Client: The target is the flagellar biosynthesis regulatory protein FlaF from Pseudomonadota: MMQGANAYAKVARSALSPREAEAAVLLKAAGRLQAFSGQELSSSAGLNEALMFNQKVWTILAGAVADPTNPLPDEIRQNVTNIAVYVFRTIIDVMIEPSARKLDALVSLNHHLAAGLQGSPVPSAS

The starting antibody Fv is: VH: QVQLQESGPGLVKPSQTLSLTCSFSGFSLSNVGYLVGWIRQPSGKGLEWLAHITASGRTLYNPSLKSRLTISKDTSKNQVSLKITSVTAADTAVYFCARTDVVDGEIDSWGQGTLVTVSS VL: DIQMTQSTSSLSASVGDRVTITCRASQSIDNYLNWYQQKPGKAVKLLIYWASNLQSGVPSRFSGSGSGTDYTLTISSLQQEDFATYFCQQVESAHLTFGQGTKLEIK

Backbone model:
């Protein structure tokens, strides 16, 4: 459960369950990053702002799965923690040297987790 | 590219039910990050929000009109519908379908609008 | 309900002018404020969200500012295509409300 739910507009808090709100924030962060896909990447204030937003989202999420009262199974909580470490490292890497492949990976991880939070089947990798 | 298009009857008689359909492309309402909803604008007047529907099917209505409004969706057809019962001349307006981002609440895509006239 | 007031219903300006449009909320809305542009025959267009964030694809001559109850939209150097009606909208409450609009006309 993300403490950042208080940052949503009241229409979102009225309309969404806590899991939906978490998924929506992950999807918003992915969308902001995806705006830089498909073009020649360079460091910019806009890209860095999108990366910092995603870092904030994953920081809150990592804190939530570390809470022992979190109802997710321990294996899932550990997997999310491990993915968060990769995400934090990759954000730093993209800030230093922008990479379309790494940016696309961040977008994909957010989509994957958002789907998992909603109980949807996770798209399989080959 | 996100696109939304309204369709409706053009002319409706007083006391009847007004039905509108929004067909959209470039996103899916299975995405919990979006709402689809309806806004109207009477001639020479401001914008009035009517309703939103979520990916899970939860509905939000303008409280002053709630008893007359029904919003529904068909996710597989990328369609959202609005019904307004017991219409009067005051319901004559341009009706817009719109997509709202739920996190900050901005309407980031609007349809072109469809005029509905309620004529005695 | 949160009432949104745009005190100026019509504003005349020339190409190249700096234009400021104001919007006041009946109570604090914590930057939950958006700006839209409406032209006849065209879809309404989002310009600014969260009081000051520029929507993708919107020219940088548009900017938003303000806090609490008082917000502004600024066009730094007016272009021919900017003559339109501009609406503010609050999203702090679940009952979404709009300002009545400010029509920007050629002087």
């Amino acid at each position: 459960m993300m403490q950042g739910a208080n940052a949503y507009a009241k229409v979102a808090r009225s309309a969404l369950s806590p899991r939906e709100a978490e998924a929506a924030v992950l999807l918003k962060a992915a969308g902001r990053l995806q705006a830089f896909s498909g073009q020649e990447l360079s460091s910019s204030a806009g890209l860095n702002e999108a990366l910092m937003f995603n870092q904030k989202v994953w920081t809150i999420l990592a804190g939530a799965v570390a809470d022992p009262t979190n109802p997710l199974p321990d294996e899932i909580r550990q997997n999310v923690t491990n993915i968060a470490v990769y995400v934090f490292r990759t954000i730093i890497d993209v800030m230093i040297e922008p990479s379309a492949r790494k940016l696309d990976a961040l977008v994909s991880l957010n989509h994957h987790l958002a789907a998992g939070l909603q109980g949807s089947p996770v798209p399989s990798a080959s | 590219q996100v696109q939304l298009q309204e369709s409706g009857p053009g002319l409706v008689k007083p006391s009847q039910t007004l039905s509108l359909t929004c067909s959209f492309s470039g996103f899916s309402l299975s995405n919990v990050g979006y709402l689809v909803g309806w806004i109207r604008q009477p001639s020479g007047k401001g914008l009035e929000w009517l309703a939103h529907i979520t990916a899970s099917g939860r509905t939000l209505y303008n409280p002053s009109l709630k008893s007359r409004l029904t919003i529904s969706k068909d996710t597989s057809k990328n369609q959202v519908s609005l019904k307004i019962t017991s219409v009067t001349a005051a319901d004559t307006a341009v009706y817009f379908c719109a997509r709202t981002d739920v996190v900050d609440g901005e309407i980031d895509s609007w349809g072109q609008g469809t005029l509905v006239t309620v004529s005695s | 309900d949160i009432q949104m007031t745009q005190s100026t219903s019509s504003l005349s300006a020339s190409v190249g002018d700096r234009v400021t449009i104001t919007c006041r909320a009946s109570q604090s809305i914590d930057n939950y404020l958006n700006w839209y542009q409406q032209k006849p025959g065209k879809a309404v267009k989002l310009l600014i969200y969260w009081a000051s964030n520029l929507q993708s694809g919107v020219p940088s001559r548009f900017s938003g500012s303000g806090s609490g109850t008082d917000y502004t939209l600024t066009i730094s150097s007016l272009q021919q295509e900017d003559f339109a009606t501009y609406f503010c909208q609050q999203v702090e409450s679940a009952h979404l409300t709009f300002g009545q609009g400010t029509k920007l006309e050629i002087k």

Consultant: All structures and binding outcomes here are computed predictions rather than measurements.

Client: Numbering sequentially along each chain, the first step is heavy-chain S56->R + heavy-chain V103->F + light-chain A94->T. What happens?

Consultant: Heavy-chain S56 hydrogen-bonds to target E20. Heavy-chain V103 rests against target Y8, A24, V25 and K28, with a backbone hydrogen bond to A9. Light-chain A94 grazes target K10, V11 and S14. The combination is predicted to impair binding greatly. No reliable pose emerges, so crowding by larger side chains is only a guess. The starting design remains the baseline.

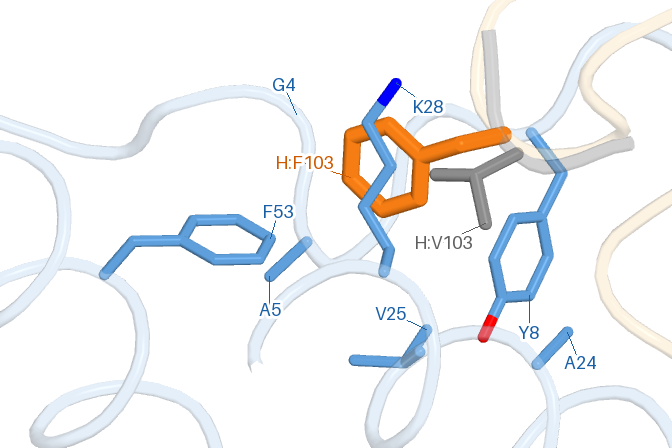
Heavy-chain V103->F is shown near target Y8, A24, V25 and K28, with the old side chain gray, the new one orange and the target blue. Each close-up shows one of several predicted models, with close polar atoms joined by dashes; some don't hold up in repeat predictions, and the text doesn't count them.

Client: What about light-chain V91->H?

Consultant: The valine only brushes target A9 and K10. Histidine is predicted to improve binding and joins the baseline. Its own contacts are just as faint, but heavy-chain L35 now meets target V11, and light-chain Y32 trades target A9 for K10. The benefit may be indirect.

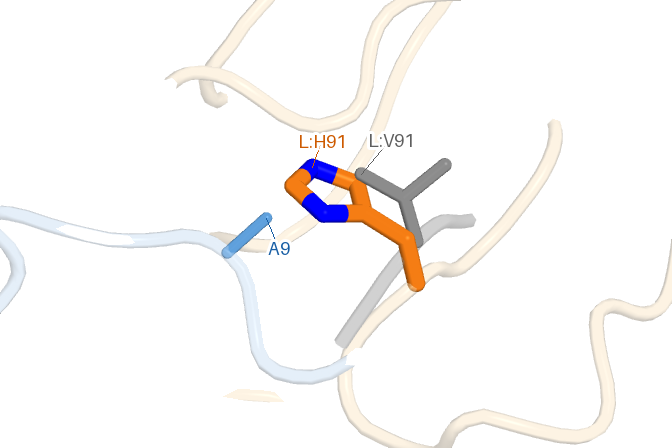
Light-chain V91->H is shown beside target A9.

Client: And heavy-chain V103->I?

Consultant: This CDR-H3 valine touches target A24, V25 and K28 and bonds to the A9 backbone. Predicted binding is about the same, so valine stays. Isoleucine keeps those contacts and reaches target M2, but heavy-chain L60 loses target A15 and heavy-chain E106 loses its salt bridge to target K28. These effects may cancel.

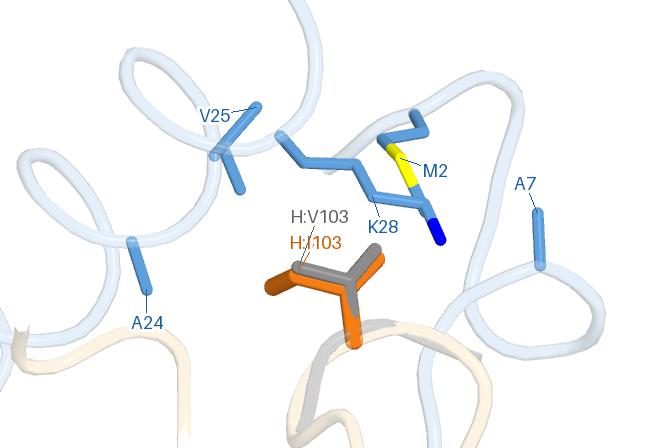
Heavy-chain V103->I appears with target M2, A24, V25 and K28.

Client: How does heavy-chain R58->V fare?

Consultant: The CDR-H2 arginine hydrogen-bonds to the target's A15 backbone and forms a salt bridge with E20. Modelled binding is essentially unchanged, and the baseline stands. Valine lies against target A15, while heavy-chain L60 and V102 lose target A15 and L16, respectively. Nonpolar contact here can apparently substitute for the polar bonds.

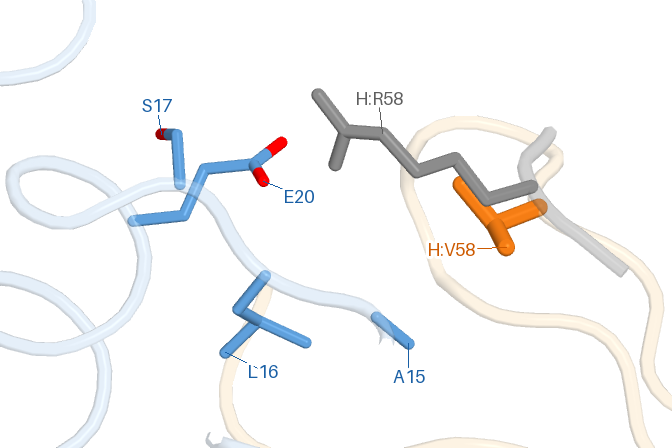
Heavy-chain R58->V is drawn with target A15, L16 and E20.

Client: What does heavy-chain V32->L do?

Consultant: This CDR-H1 valine nestles against target E20, A23, A24 and Q118, all in helices. Leucine is predicted to impair binding and is dropped. It retains E20 and Q118 but loses both alanines, suggesting that the shorter valine fits this surface better.

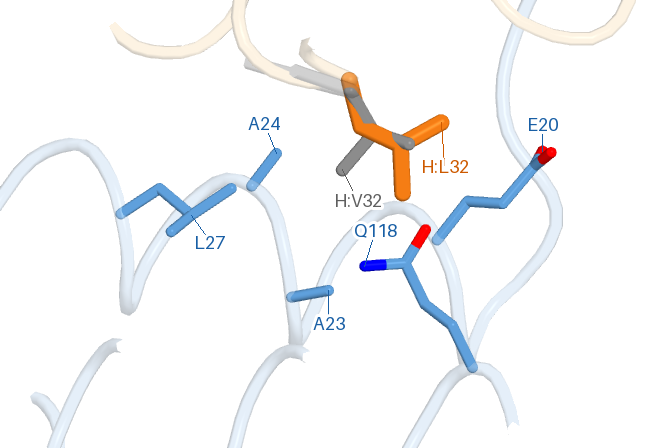
Heavy-chain V32->L is shown among target E20, A23, A24 and Q118.

Client: And next door, heavy-chain G33->L?

Consultant: The glycine scarcely reaches target A24 and L27. The change is predicted to improve binding and is carried forward. Leucine leans on target L27 and K28, and heavy-chain V102 gains a backbone hydrogen bond with target A9. The new side chain probably covers nonpolar helix surface that glycine leaves exposed.

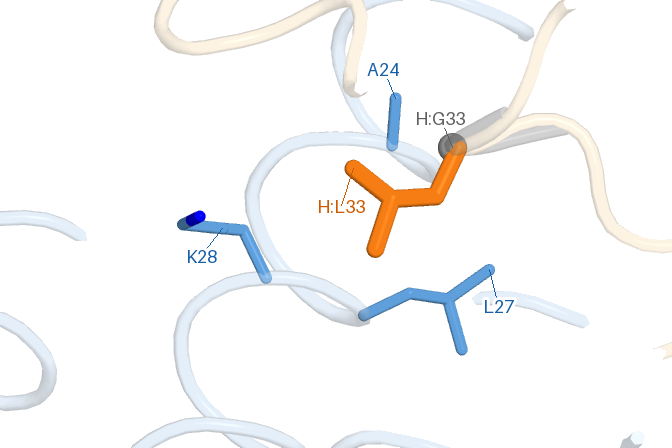
Heavy-chain G33->L appears beside target A24, L27 and K28.

Client: What comes of heavy-chain D101->W?

Consultant: The CDR-H3 aspartate sits against target K28 and forms a salt bridge with it. Tryptophan is predicted to impair binding severely, so aspartate stays. The variant has no dependable pose, but replacing a charge partner with a bulky ring is a plausible cause.

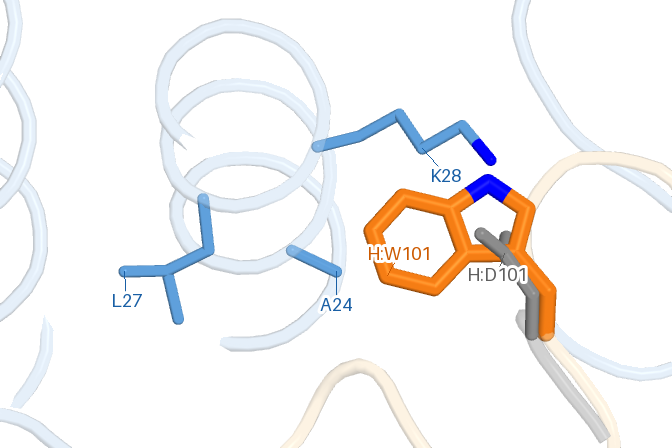
Heavy-chain D101->W is laid onto the earlier design's pose, near target A24, L27 and K28.

Client: Next is heavy-chain V103->I + heavy-chain E106->Y + light-chain N53->K.

Consultant: Heavy-chain V103 touches target Y8, A24, V25 and K28 and bonds to A9. Heavy-chain E106 forms a salt bridge with target K28, while light-chain N53 has no stable contact. Together the changes are predicted to improve binding, and all enter the baseline.

Isoleucine preserves valine's contacts, tyrosine hydrogen-bonds to target K28, and the new lysine finds no lasting partner. Heavy-chain V102 gains target V11 but loses its bond to A9, and heavy-chain L60 leaves target A15. Tyrosine may suit a lysine already served by heavy-chain D101 and D104, though this step cannot assign credit.

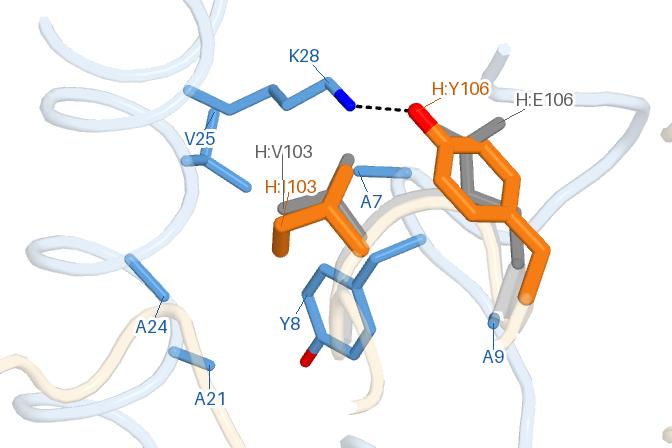
Heavy-chain V103->I + heavy-chain E106->Y are shown with target Y8, A9, A24, V25 and K28.

Client: What about the reversal, heavy-chain I103->V?

Consultant: The isoleucine contacts target Y8, A24, V25 and K28, plus the A9 backbone. Predicted binding holds level, so the baseline keeps isoleucine. Valine gives up Y8, heavy-chain V102 loses target V11, and heavy-chain L60 regains target A15. The preceding gain therefore probably comes from heavy-chain Y106, light-chain K53 or both.

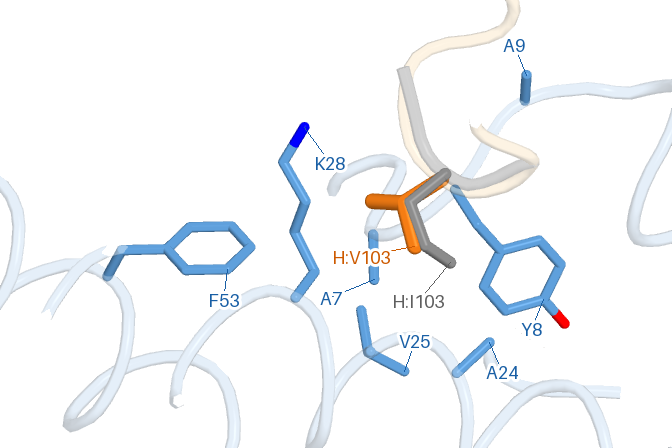
Heavy-chain I103->V is drawn near target Y8, A24, V25 and K28.

Client: And heavy-chain D101->P?

Consultant: The aspartate still pairs with target K28. Proline is predicted to impair binding sharply and is discarded, with no trustworthy pose to inspect. It may distort the loop, but like tryptophan it removes the negative charge, which points to the salt bridge as important.

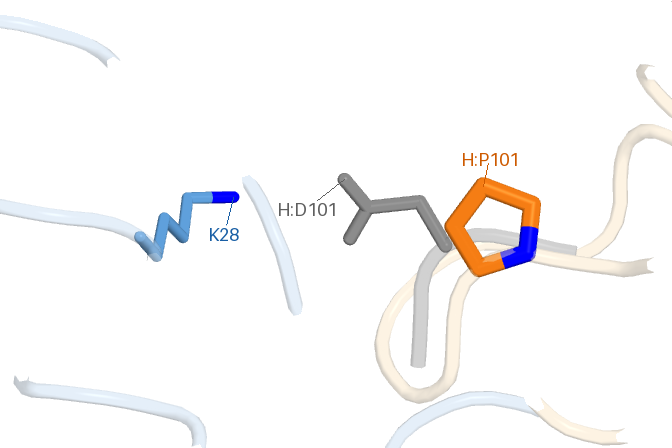
Heavy-chain D101->P appears next to target K28.

Client: How about heavy-chain N31->W + heavy-chain R58->N + light-chain N31->Q?

Consultant: Heavy-chain N31 skims target L27, heavy-chain R58 bonds to target A15 and E20, and light-chain N31 has no consistent contact. This set is predicted to impair binding and is left behind. Tryptophan rests on L27, asparagine keeps the A15 hydrogen bond without the E20 salt bridge, and glutamine remains unengaged. Heavy-chain V102 also loses target V11. Since valine is tolerated at heavy-chain position 58, the missing bridge alone is an unconvincing explanation.

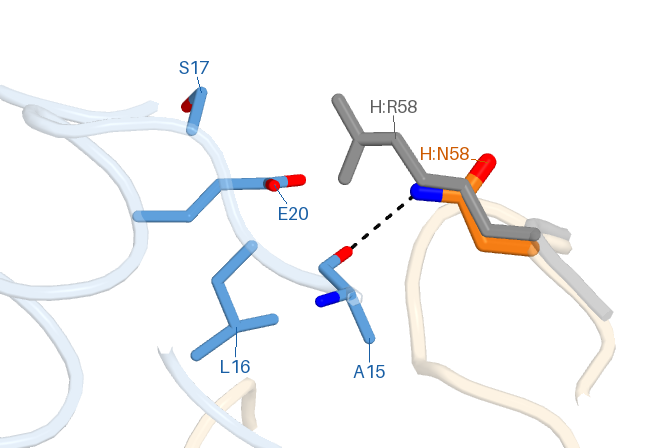
Heavy-chain R58->N is shown with target A15, L16 and E20.

Client: What follows from heavy-chain V102->Q + heavy-chain I103->M + light-chain Y32->N?

Consultant: Heavy-chain V102 touches target V11, A12 and L16, heavy-chain I103 holds target Y8, A9, A24, V25 and K28, and light-chain Y32 lies against target K10. The combination is predicted to impair binding greatly, so the baseline stands. The pose shifts: methionine keeps isoleucine's contacts, but glutamine loses V11, asparagine hardly reaches K10, and heavy-chain T54 leaves target A15. The polar replacements may cover these surfaces poorly, though neither is tested alone.

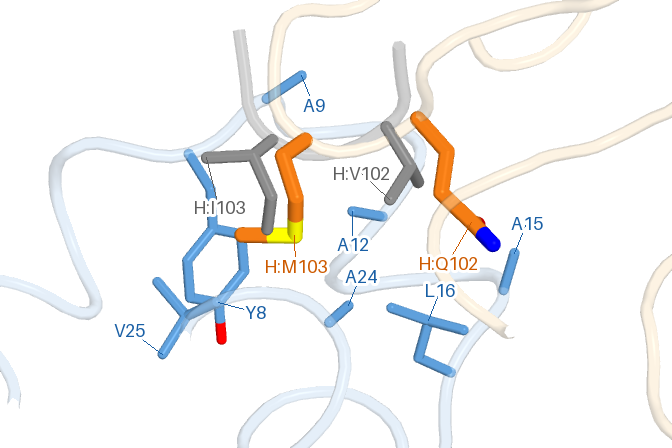
Heavy-chain V102->Q + heavy-chain I103->M appear among target Y8, A12, L16, A24 and V25.

Client: And heavy-chain V32->R + light-chain Y32->F + light-chain E92->Y?

Consultant: Heavy-chain V32 meets target A23, A24 and Q118. Light-chain Y32 rests on target K10, which forms a salt bridge with light-chain E92. These changes are predicted to impair binding severely and are not kept. Arginine touches Q118 and pairs with target E20 but loses both alanines. Phenylalanine contacts target A9 and K10, the new tyrosine touches K10 without a salt bridge, and heavy-chain L60 regains target A15. Losing the alanine contacts, the K10 charge partner or both could outweigh the additions.

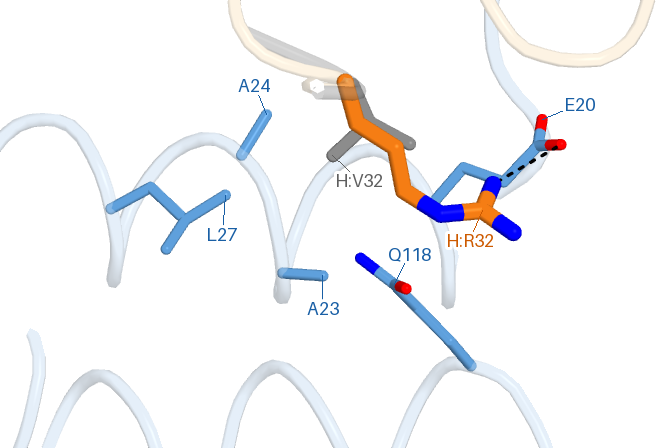
Heavy-chain V32->R is drawn with target E20, A23, A24 and Q118.

Client: What does light-chain A94->Y do?

Consultant: This CDR-L3 alanine just grazes target S14. Predicted binding stays about the same, so alanine remains. Both the tyrosine and heavy-chain L60 settle against S14, suggesting that extra contact there is worth little.

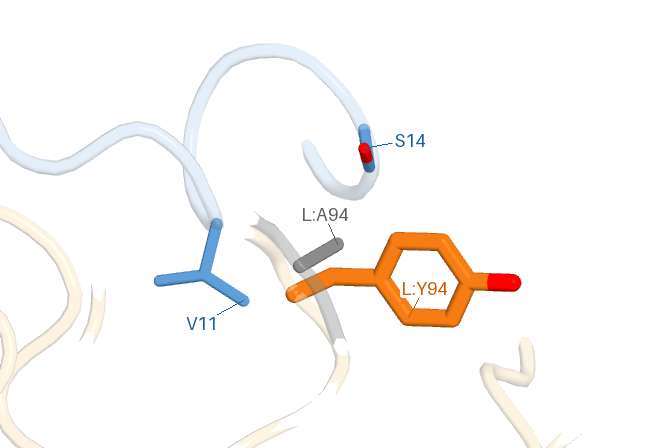
Light-chain A94->Y is shown near target V11 and S14.

Client: And light-chain H91->Y?

Consultant: The histidine lightly brushes target A9 and K10. Tyrosine is predicted to impair binding, so histidine stays. The new ring meets A9, but light-chain W50 loses its own contact there. The larger side chain may displace a useful neighbor.

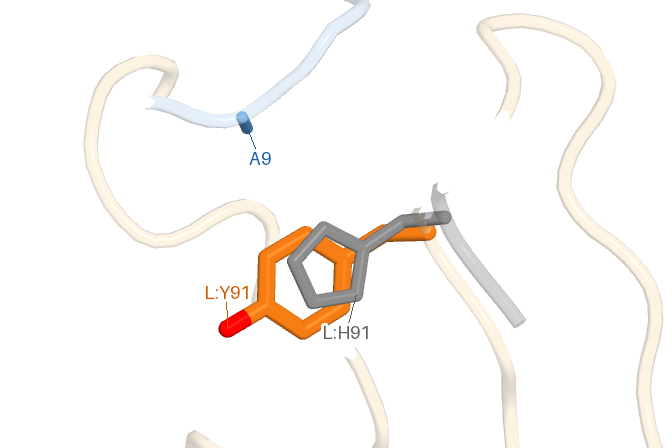
Light-chain H91->Y appears beside target A9.

Client: What about heavy-chain V32->S + heavy-chain L33->G + heavy-chain I103->V?

Consultant: On the target, the valine covers A23, A24 and Q118, the leucine L27 and K28, and the isoleucine Y8, A9, A24, V25 and K28. The set is predicted to impair binding greatly and is dropped. Serine hydrogen-bonds to target Q118 and the E20 backbone, glycine merely skims A24, and the new valine loses Y8. Heavy-chain T54 loses target A15, and heavy-chain V102 loses target V11 and A12. The added hydrogen bonds apparently cannot repay the lost nonpolar contact.

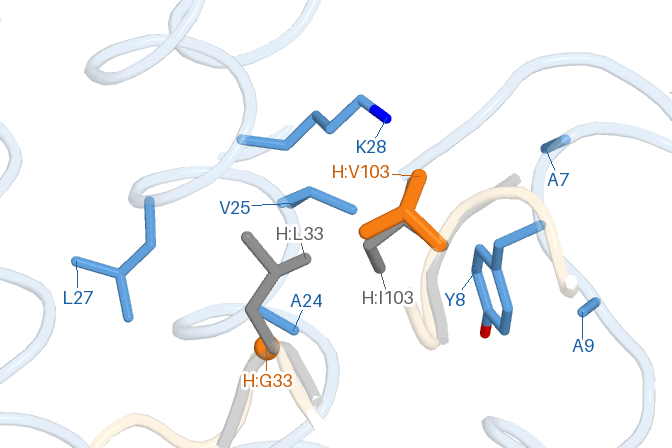
Heavy-chain L33->G + heavy-chain I103->V are shown with target Y8, A24, L27 and K28.

Client: Which design is best overall?

Consultant: It carries heavy-chain G33->L + V103->I + E106->Y and light-chain N53->K + V91->H. It is predicted to improve binding greatly over the start, with moderate confidence in the modelled interface.

Its sequence is: VH: QVQLQESGPGLVKPSQTLSLTCSFSGFSLSNVLYLVGWIRQPSGKGLEWLAHITASGRTLYNPSLKSRLTISKDTSKNQVSLKITSVTAADTAVYFCARTDVIDGYIDSWGQGTLVTVSS VL: DIQMTQSTSSLSASVGDRVTITCRASQSIDNYLNWYQQKPGKAVKLLIYWASKLQSGVPSRFSGSGSGTDYTLTISSLQQEDFATYFCQQHESAHLTFGQGTKLEIK

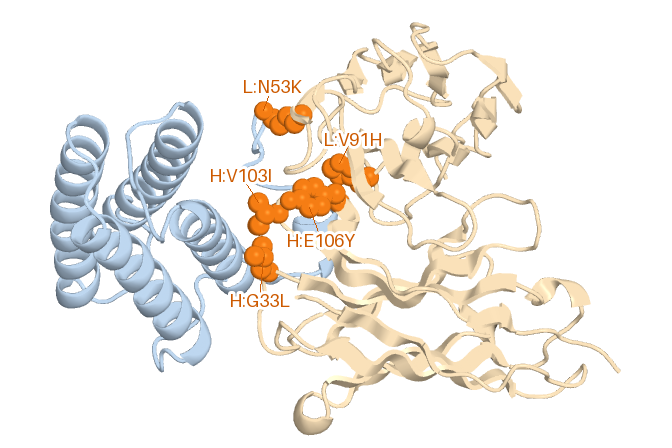
The whole final complex shows the target pale blue, the binder pale orange and the side chains that differ from the start as orange spheres.

Client: So what does FlaF want from a binder?

Consultant: The predictions favor acidic and polar partners around target K28: aspartate at heavy-chain 101, accompanied by D104 and Y106. Along the same target helix, they favor fitted nonpolar side chains, with valine at heavy-chain 32, leucine at 33, and valine or isoleucine at 103.

Near target A9 and K10, histidine is favored at light-chain 91. Combined changes more tentatively support keeping light-chain Y32 and E92 against target K10, and heavy-chain V102 against target V11, A12 and L16. Heavy-chain 58 and light-chain 94 appear more tolerant.

The predictions argue against replacing heavy-chain D101, enlarging heavy-chain V32, putting tyrosine at light-chain 91, or trading close nonpolar contact for extra polar bonds.